# Changing a nanobody against a STAS domain-containing protein

The target is a STAS domain-containing protein from an unclassified Picosynechococcus.

Target sequence: MDINQQAVILRPNYTLVAPNLDGFWRSLHRAINDELSQEILVDLQQVEFIDSAAAVVLSQGTKLAEAHGKRLGCCGINSQVRMVLELTQMEQFVRIFENEAEFFTQTSQLFAA

Starting nanobody, numbered sequentially along its chain: QVQLQESGGGLVQAGGSLRLSCAASGSTEGINVMGWYRQAPGKQRELVAAITSGGRTNYANSVKGRFTISRDNAANTVYLQMNSLKPEDTAVYYCNVRRRISPVVERAYWGQGTQVTVSS

Structure prediction before any mutation:
């Protein structure tokens, strides 16, 4: 079965800042360690603000997913979230998509094999 | 826990029709979106059509007017009626199902894919 994959979509509906990042990290970590899920999408369209700690968590999640051979992306970011990612230089590590449809229309970067 | 069974693919001449089906079974509570993607050799996977449990549809521009998506909510089955098929529709067609697990977590499930080949 070449594409018997599942994806997990996390849609936090709260501001991602240091005081509440433990719960978010646990959900992200669980998604990354899920044996059947090869794709993880963090949909931030309901997130109006992140701090620098949240940006680091998103980068760490991306690196962890890559270490497990999985694709992790973020979508739905507003200008504040984008600014924080740029100011922390995390935008080069976090894969950003406009929306979930864009994330799912792209193949794994391991396509070419 | 969601199992997807696709059917209806095959070889057809240009101008012909095919009807794809995808039945979801297992843990089907919470399924809210069903649809189809396709991938031709050497190309990116692309969305073909999707339909919500309430019947709202979305189609790729390349198939509008030729393909019709529908679903049977009681059977957890989605259908793709493909008319006026063209050689460029040749691809593996994948069923895709989204299931809400919690207020903030969804899972997406993919079928094995069914080959559609349109000969000139």
């Amino acid at each position: 079965m070449d594409i018997n994959q599942q994806a997990v979509i996390l849609r936090p509906n709260y501001t991602l800042v240091a005081p509440n990042l433990d719960g978010f990290w646990r959900s992200l970590h669980r998604a990354i360690n899920d044996e059947l899920s090869q794709e993880i999408l963090v949909d931030l369209q309901q997130v109006e603000f992140i701090d620098s700690a949240a940006a680091v968590v998103l980068s760490q999640g991306t690196k962890l997913a890559e270490a497990h051979g999985k694709r992790l992306g973020c979508c739905g970011i507003n200008s504040q979230v984008r600014m924080v990612l740029e100011l922390t230089q995390m935008e080069q590590f976090v894969r950003i998509f406009e929306n979930e449809a864009e994330f799912f229309t792209q193949t794994s970067q391991l396509f070419a094999a | 826990q969601v199992q997807l069974q696709e059917s209806g693919g095959g070889l057809v001449q240009a101008g012909g029709s095919l009807r794809l089906s995808c039945a979801a079974s297992g843990s089907t509570e919470g399924i809210n979106v069903m649809g189809w993607y396709r991938q031709a050799p050497g190309k990116q996977r692309e969305l073909v059509a999707a339909i919500t449990s309430g019947g709202r549809t979305n189609y790729a521009n390349s198939v509008k007017g030729r393909f019709t998506i529908s679903r049977d909510n009681a059977a957890n089955t989605v259908y793709l009626q493909m008319n006026s098929l063209k050689p460029e529709d040749t691809a593996v067609y994948y069923c895709n199902v989204r299931r809400r697990i919690s207020p903030v977590v969804e899972r997406a499930y993919w079928g094995q894919g069914t080959q559609v080949t349109v000969s000139s």

Every structure and outcome here comes from computed predictions rather than measurements.

## Design 1: Arg107Tyr and Tyr109Phe

Q: In the binder's CDR3 loop, Arg107 forms a salt bridge with target Asp34, hydrogen-bonds to Gln6 and Ser37, and touches Val8. Binder Tyr109 rests against Gln6. With Arg107Tyr and Tyr109Phe, is predicted binding tighter or weaker than the starting baseline's?

A: About equal, so the baseline stays. Tyr107 keeps the Val8 contact and hydrogen-bonds to Asp34, perhaps offsetting arginine's lost bonds. Phe109 still meets Gln6.

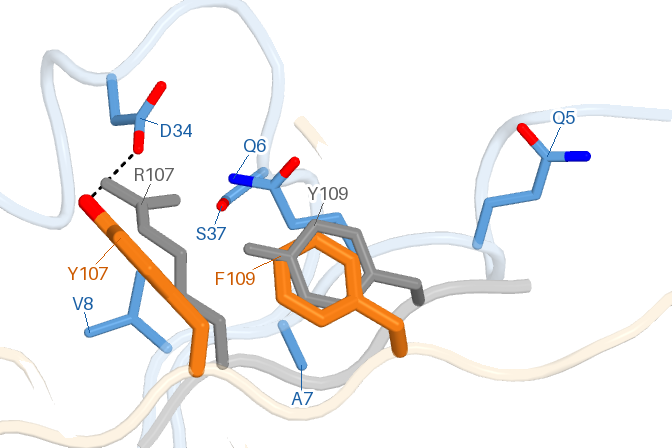
Arg107Tyr and Tyr109Phe near target Gln6, Val8, Asp34 and Ser37, with old side chains gray, new ones orange and target residues blue. Throughout, dashed lines are the polar contacts of just the one model drawn; some don't hold up in repeat predictions, and the text doesn't count them.

## Design 2: Val104Thr and Glu106Asp

Q: CDR3 residues Val104 and Glu106 lie against target Arg11 and Ile9, respectively, pairing with them through backbone hydrogen bonds. Glu106 also forms a salt bridge with Arg11. Do Val104Thr and Glu106Asp help or hurt?

A: They help predicted binding greatly, and both enter the baseline. Those contacts all persist, while binder Arg107 loses touch with target Val8. The shorter aspartate may hold the salt bridge with less flexibility, but neither change can be credited alone.

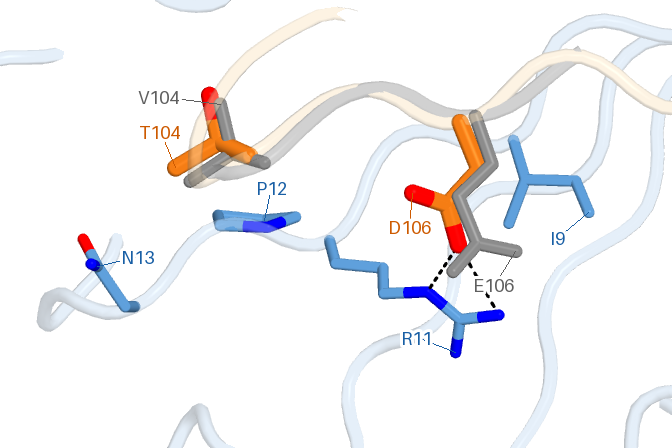
Val104Thr and Glu106Asp beside target Ile9, Arg11, Pro12 and Asn13.

## Design 3: Asp106Thr

Q: Binder Asp106 now pairs with the backbone of target Ile9 and the charge of Arg11. Does predicted binding drop with Asp106Thr?

A: Yes, sharply, so Asp106 stays. Threonine keeps the Ile9 contacts, and binder Arg98 gains contact with target Glu100 and Phe104. The likely cost is the salt bridge, which a neutral side chain cannot make.

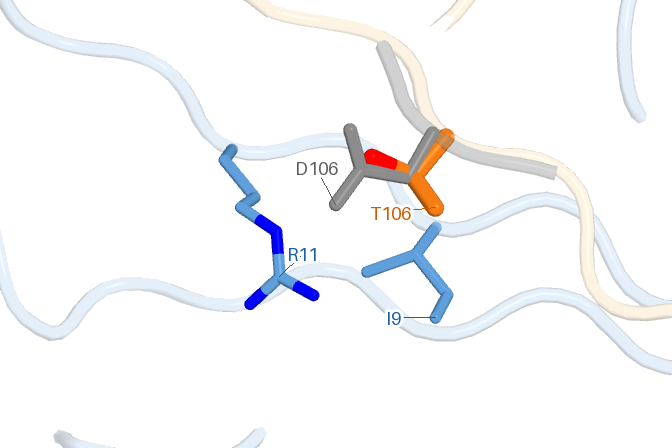
Asp106Thr beside target Ile9 and Arg11.

## Design 4: Arg98Met

Q: CDR3 residue Arg98 touches target Ile9 and forms a salt bridge with Glu100, but sits near the target's positive Arg11. If built, would Arg98Met outbind the baseline?

A: Probably not; they are predicted to be even, and Arg98 stays. Methionine keeps only the Ile9 contact. Losing an attraction and a repulsion together may roughly cancel out.

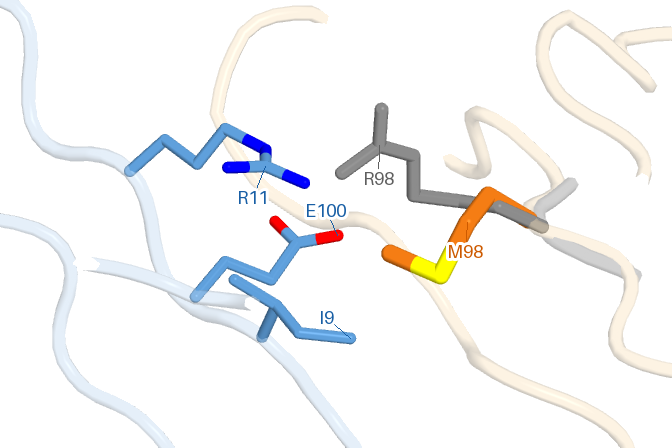
Arg98Met among target Ile9, Arg11 and Glu100.

## Design 5: Asp106Ile

Q: Asp106Ile puts a hydrophobic side chain where the binder's aspartate meets target Ile9 and Arg11. Is this design expected to bind more or less tightly than the baseline?

A: Much less tightly, and it is set aside. Isoleucine preserves the backbone bond and packing with Ile9, but the salt bridge disappears, as does the bond from binder Arg107 to target Gln6. Hydrophobic contact apparently cannot replace the charge.

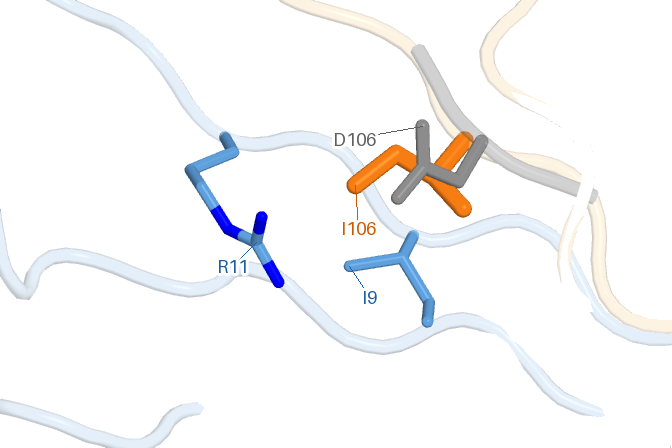
Asp106Ile next to target Ile9 and Arg11.

## Design 6: Asp106Asn and Arg107Pro

Q: Binder Asp106 and Arg107 form salt bridges with target Arg11 and Asp34, plus hydrogen bonds to Ile9, Gln6 and Ser37. Do Asp106Asn and Arg107Pro help or hurt?

A: They hurt predicted binding badly, and the baseline stands. The binder cannot be placed reliably, so its new contacts are unknown. Both charges are gone and proline may distort the paired backbone, but these effects cannot be separated.

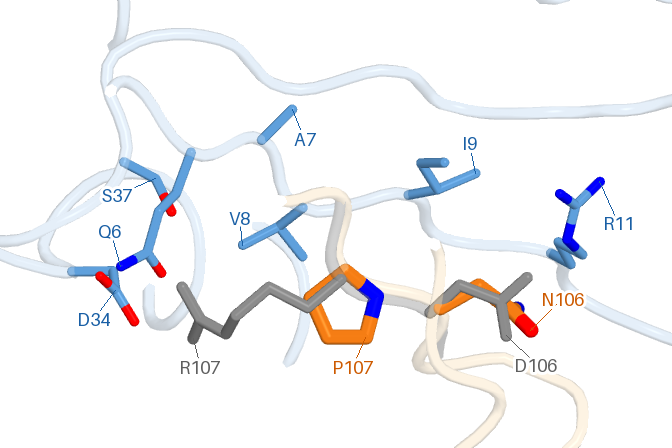
Asp106Asn and Arg107Pro laid onto the baseline's pose, near target Gln6, Ile9, Arg11 and Asp34.

## Design 7: Pro103Glu

Q: Pro103, in the binder's CDR3, has no lasting contact with the target. Does predicted binding fall with Pro103Glu?

A: No, it climbs, and Glu103 joins the baseline. It only grazes target Arg11 and Asn13, so direct contacts explain little. A negative charge near Arg11 may help, as may freeing the loop from proline's constraint.

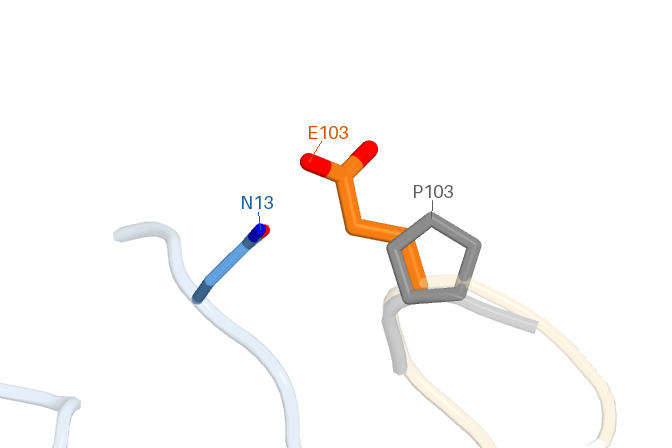
Pro103Glu near target Asn13.

## Design 8: Arg107Tyr and Tyr109Met

Q: Binder Arg107 bonds to target Gln6 and Asp34, while binder Tyr109 leans on Gln6. Would a nanobody with Arg107Tyr and Tyr109Met beat the baseline?

A: Probably not; it is predicted to fall short and is dropped. Tyr107 touches target Gln6 and Val8 and replaces the Asp34 salt bridge with a hydrogen bond. Met109 still meets Gln6, but binder Leu47 leaves target Ala101. Comparison with Design 1 suggests that a ring at 109 matters, although the baselines differ.

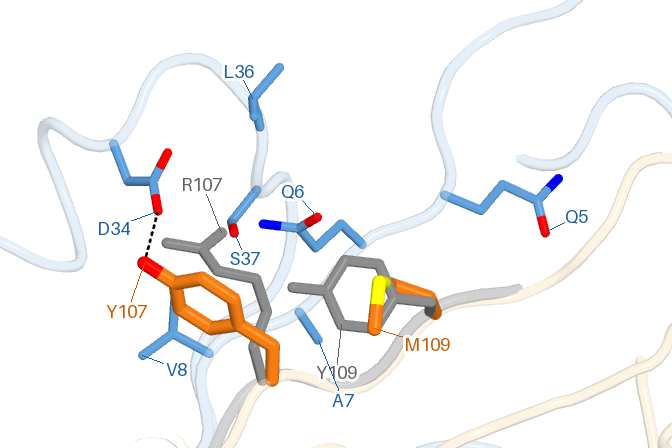
Arg107Tyr and Tyr109Met near target Gln6, Val8 and Asp34.

## Design 9: Ala108Leu

Q: CDR3 residue Ala108 pairs with the backbone of target Ala7 and touches target Phe104. Does Ala108Leu make predicted binding stronger or weaker?

A: Weaker, so alanine stays. Leucine keeps both contacts and reaches target Ile9, but binder Arg98 loses Ile9 and binder Leu47 loses target Ala101. The added bulk may push neighboring parts of the interface apart.

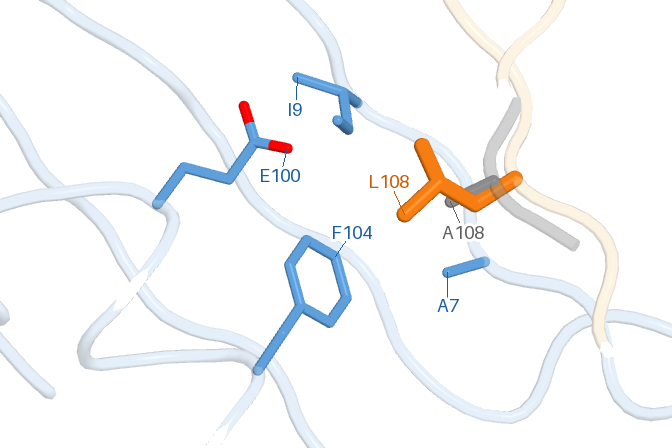
Ala108Leu among target Ala7, Ile9, Glu100 and Phe104.

## Design 10: Ala108Tyr

Q: Ala108Tyr puts an aromatic ring at the same binder position, beside target Ala7 and Phe104. Does it help or hurt?

A: It hurts predicted binding severely and is not kept. Tyrosine retains the backbone bond and presses against target Ala7, Ile9 and Phe104. However, binder Leu47 and Thr104 lose target Ala101 and Pro12, respectively. As with leucine, the space seems too small.

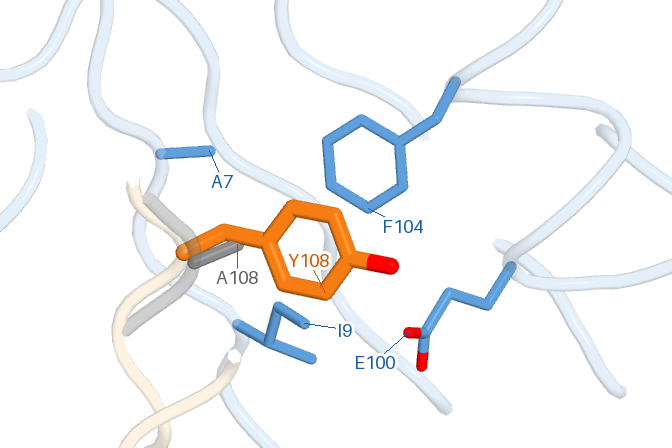
Ala108Tyr among target Ala7, Ile9, Glu100 and Phe104.

## Design 11: Arg98Lys

Q: Binder Arg98 lies against target Ile9 and Glu100, attracted by Glu100 but close to the like charge of Arg11. Does predicted binding drop with Arg98Lys?

A: No, it holds steady, and the baseline is unchanged. Lysine keeps the packing and salt bridge without the close approach to Arg11, which now also rests against binder Asp106. Easing that repulsion seems insufficient by itself.

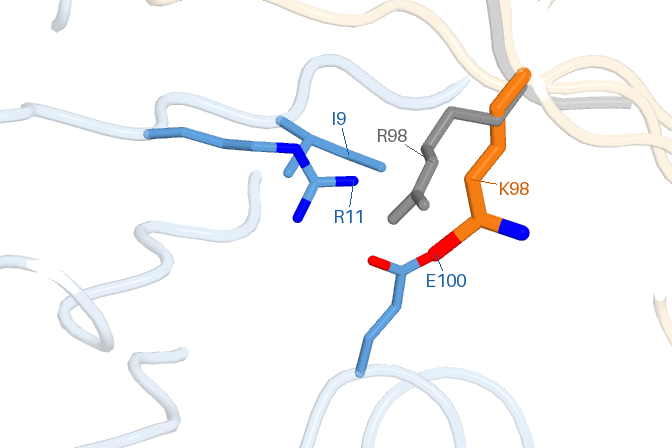
Arg98Lys among target Ile9, Arg11 and Glu100.

## Design 12: Arg107Asn

Q: Binder Arg107 reaches target Gln6 with a hydrogen bond and Asp34 with a salt bridge. If made, would Arg107Asn bind better than the baseline?

A: Probably not; predicted binding is weaker, so arginine stays. Asparagine merely brushes target Gln6, Ala7 and Val8, and is probably too short to replace either bond. Elsewhere, binder Glu103 gains a hydrogen bond to target Asn13, while binder Leu47 loses target Ala101.

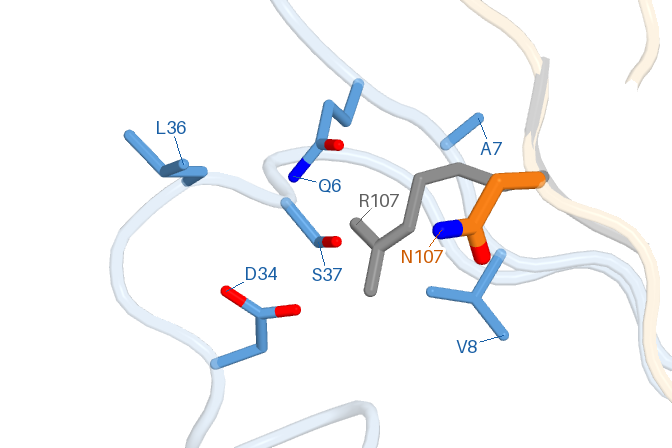
Arg107Asn near target Gln6, Ala7, Val8 and Asp34.

## Design 13: Arg98Ile

Q: Arg98Ile puts a branched hydrophobic residue where the binder's arginine contacts target Ile9 and Glu100, near Arg11. Is binding expected to be tighter or looser?

A: Much tighter, and this becomes the baseline. Ile98 sits against Ile9, with neither the salt bridge nor the repulsion. Binder Glu103 gains a hydrogen bond to target Asn13 and binder Asp106 settles against Arg11, while binder Trp110 loses its packing with target Gln5. Methionine also removed the charge, without benefit on an earlier baseline, so isoleucine's compact, less flexible shape probably matters.

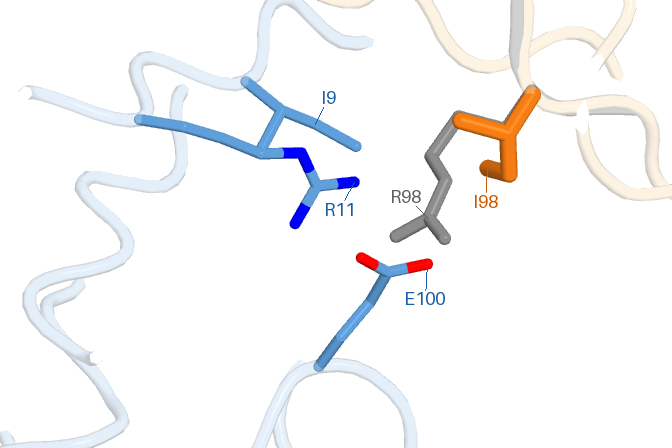
Arg98Ile among target Ile9, Arg11 and Glu100.

## Design 14: Asp106Asn and Arg107Ser

Q: Binder Asp106 engages target Ile9 and Arg11, and binder Arg107 engages target Gln6 and Asp34. Do Asp106Asn and Arg107Ser help or hurt?

A: They hurt greatly in the prediction, and neither is kept. Asn106 holds Ile9 but loses Arg11, while Ser107 only skims target Ala7. Losing both salt bridges probably outweighs a regained backbone bond between binder Trp110 and target Gln5.

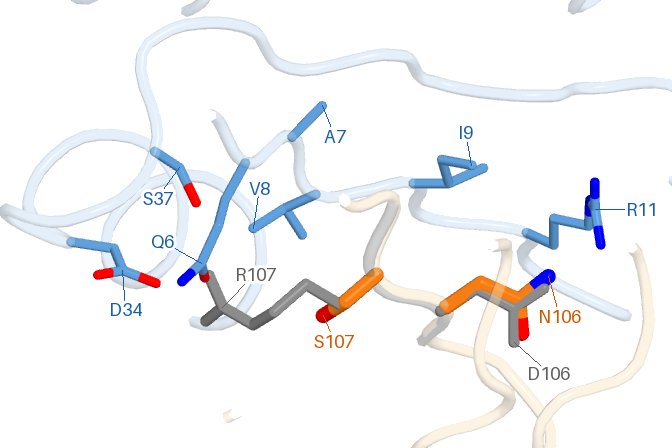
Asp106Asn and Arg107Ser near target Gln6, Ala7, Ile9, Arg11 and Asp34.

## Design 15: Thr104Ser

Q: Binder Thr104 pairs with the backbone of target Arg11 and nestles against Arg11 and Pro12. Does Thr104Ser, which removes a methyl group, lower predicted binding?

A: No, it stays level, and threonine remains. Serine keeps the backbone pairing and adds a hydrogen bond to Arg11's backbone. That may offset losing both the packing and the bond from binder Glu103 to target Asn13.

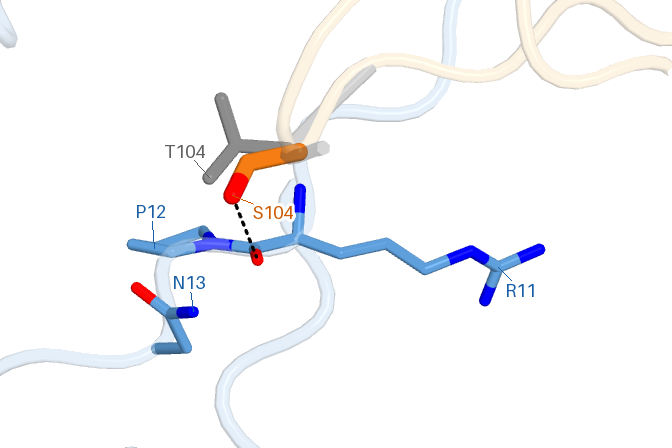
Thr104Ser beside target Arg11, Pro12 and Asn13.

## Design 16: Asp106Pro

Q: Binder Asp106 bonds to target Ile9 through its backbone and to Arg11 through its side chain. Would Asp106Pro outbind the baseline?

A: Probably not; it is predicted to fall far short and is discarded. No dependable bound arrangement emerges. Proline lacks both a negative charge and a backbone amide hydrogen, so it plausibly disrupts both interactions.

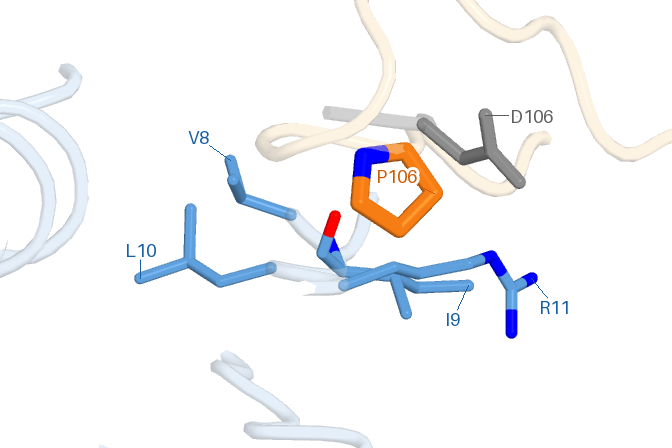
Asp106Pro laid onto the baseline's pose, beside target Val8, Ile9, Leu10 and Arg11.

## Design 17: Val105Pro

Q: CDR3 residue Val105 rests on target Leu10. Is the Val105Pro design predicted to bind more or less firmly than the baseline?

A: Far less firmly, so valine stays. Proline touches target Val8 as well as Leu10, but binder Thr104 loses its backbone bond and packing with target Arg11, and binder Glu103 loses its bond to target Asn13. The ring probably bends the adjoining backbone out of alignment.

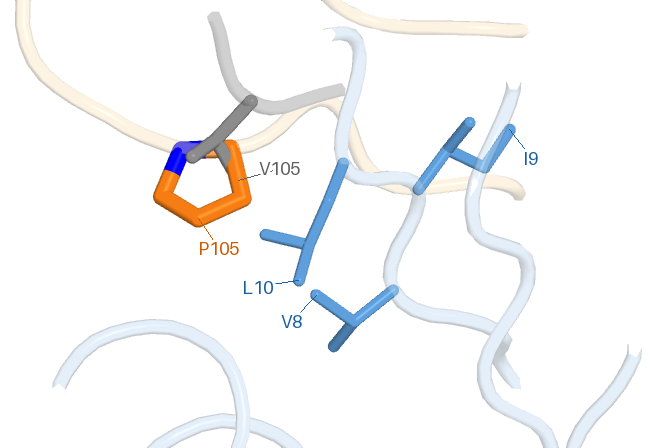
Val105Pro beside target Val8, Ile9 and Leu10.

## Design 18: Val105Phe

Q: Val105Phe enlarges the binder side chain that meets target Leu10. Does it help or hurt?

A: It hurts predicted binding, and the baseline holds. Phenylalanine touches target Val8 and Leu10, and binder Arg107 gains a hydrogen bond to target Ser37, but binder Thr104 loses target Pro12. The bulk may shift the loop, though the contacts do not clearly explain the decline.

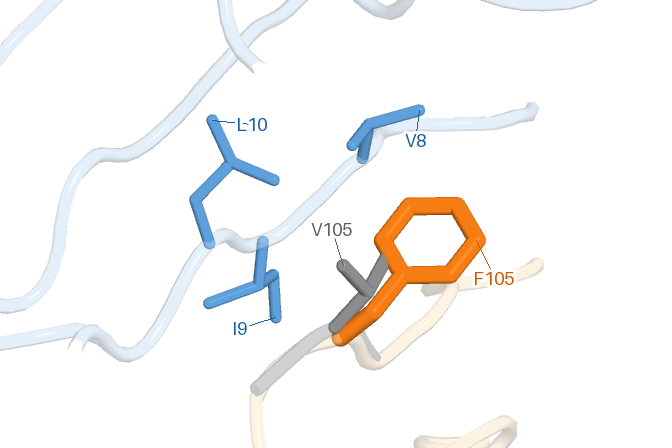
Val105Phe beside target Val8, Ile9 and Leu10.

## Arg98Ile, Pro103Glu, Val104Thr and Glu106Asp together

Design 13, carrying these four changes, is the best overall. It is predicted to bind far better than the starting nanobody, and its interface is modelled with confidence.

Final sequence: QVQLQESGGGLVQAGGSLRLSCAASGSTEGINVMGWYRQAPGKQRELVAAITSGGRTNYANSVKGRFTISRDNAANTVYLQMNSLKPEDTAVYYCNVIRRISETVDRAYWGQGTQVTVSS

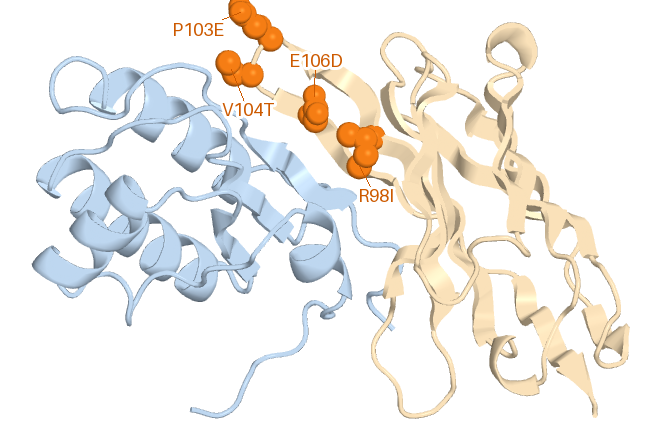
The whole final complex, with the target pale blue, the binder pale orange and the side chains that differ from the start as orange spheres.

## What this target wants from a binder

The predictions favor a CDR3 that runs alongside the target's strand, with binder positions 104, 106 and 108 making backbone hydrogen bonds to target Arg11, Ile9 and Ala7. Framework contacts, untested here, surround it: binder Tyr37 and Trp110 meet target Phe104, binder Leu47 meets target Ala101, and binder Arg45 and Tyr94 meet target Ile3.

The clearest preference is a negative charge at binder position 106, aspartate in the best design, facing target Arg11. Arginine at 107 complements target Asp34, although tyrosine is tolerated alongside binder Phe109. Elsewhere on the binder, the predictions favor isoleucine at 98, glutamate at 103, threonine or serine at 104, valine at 105, alanine at 108 and possibly an aromatic ring at 109.

They disfavor neutral residues at 106, short polar ones at 107, extra bulk at 105 or 108, and proline within the paired stretch.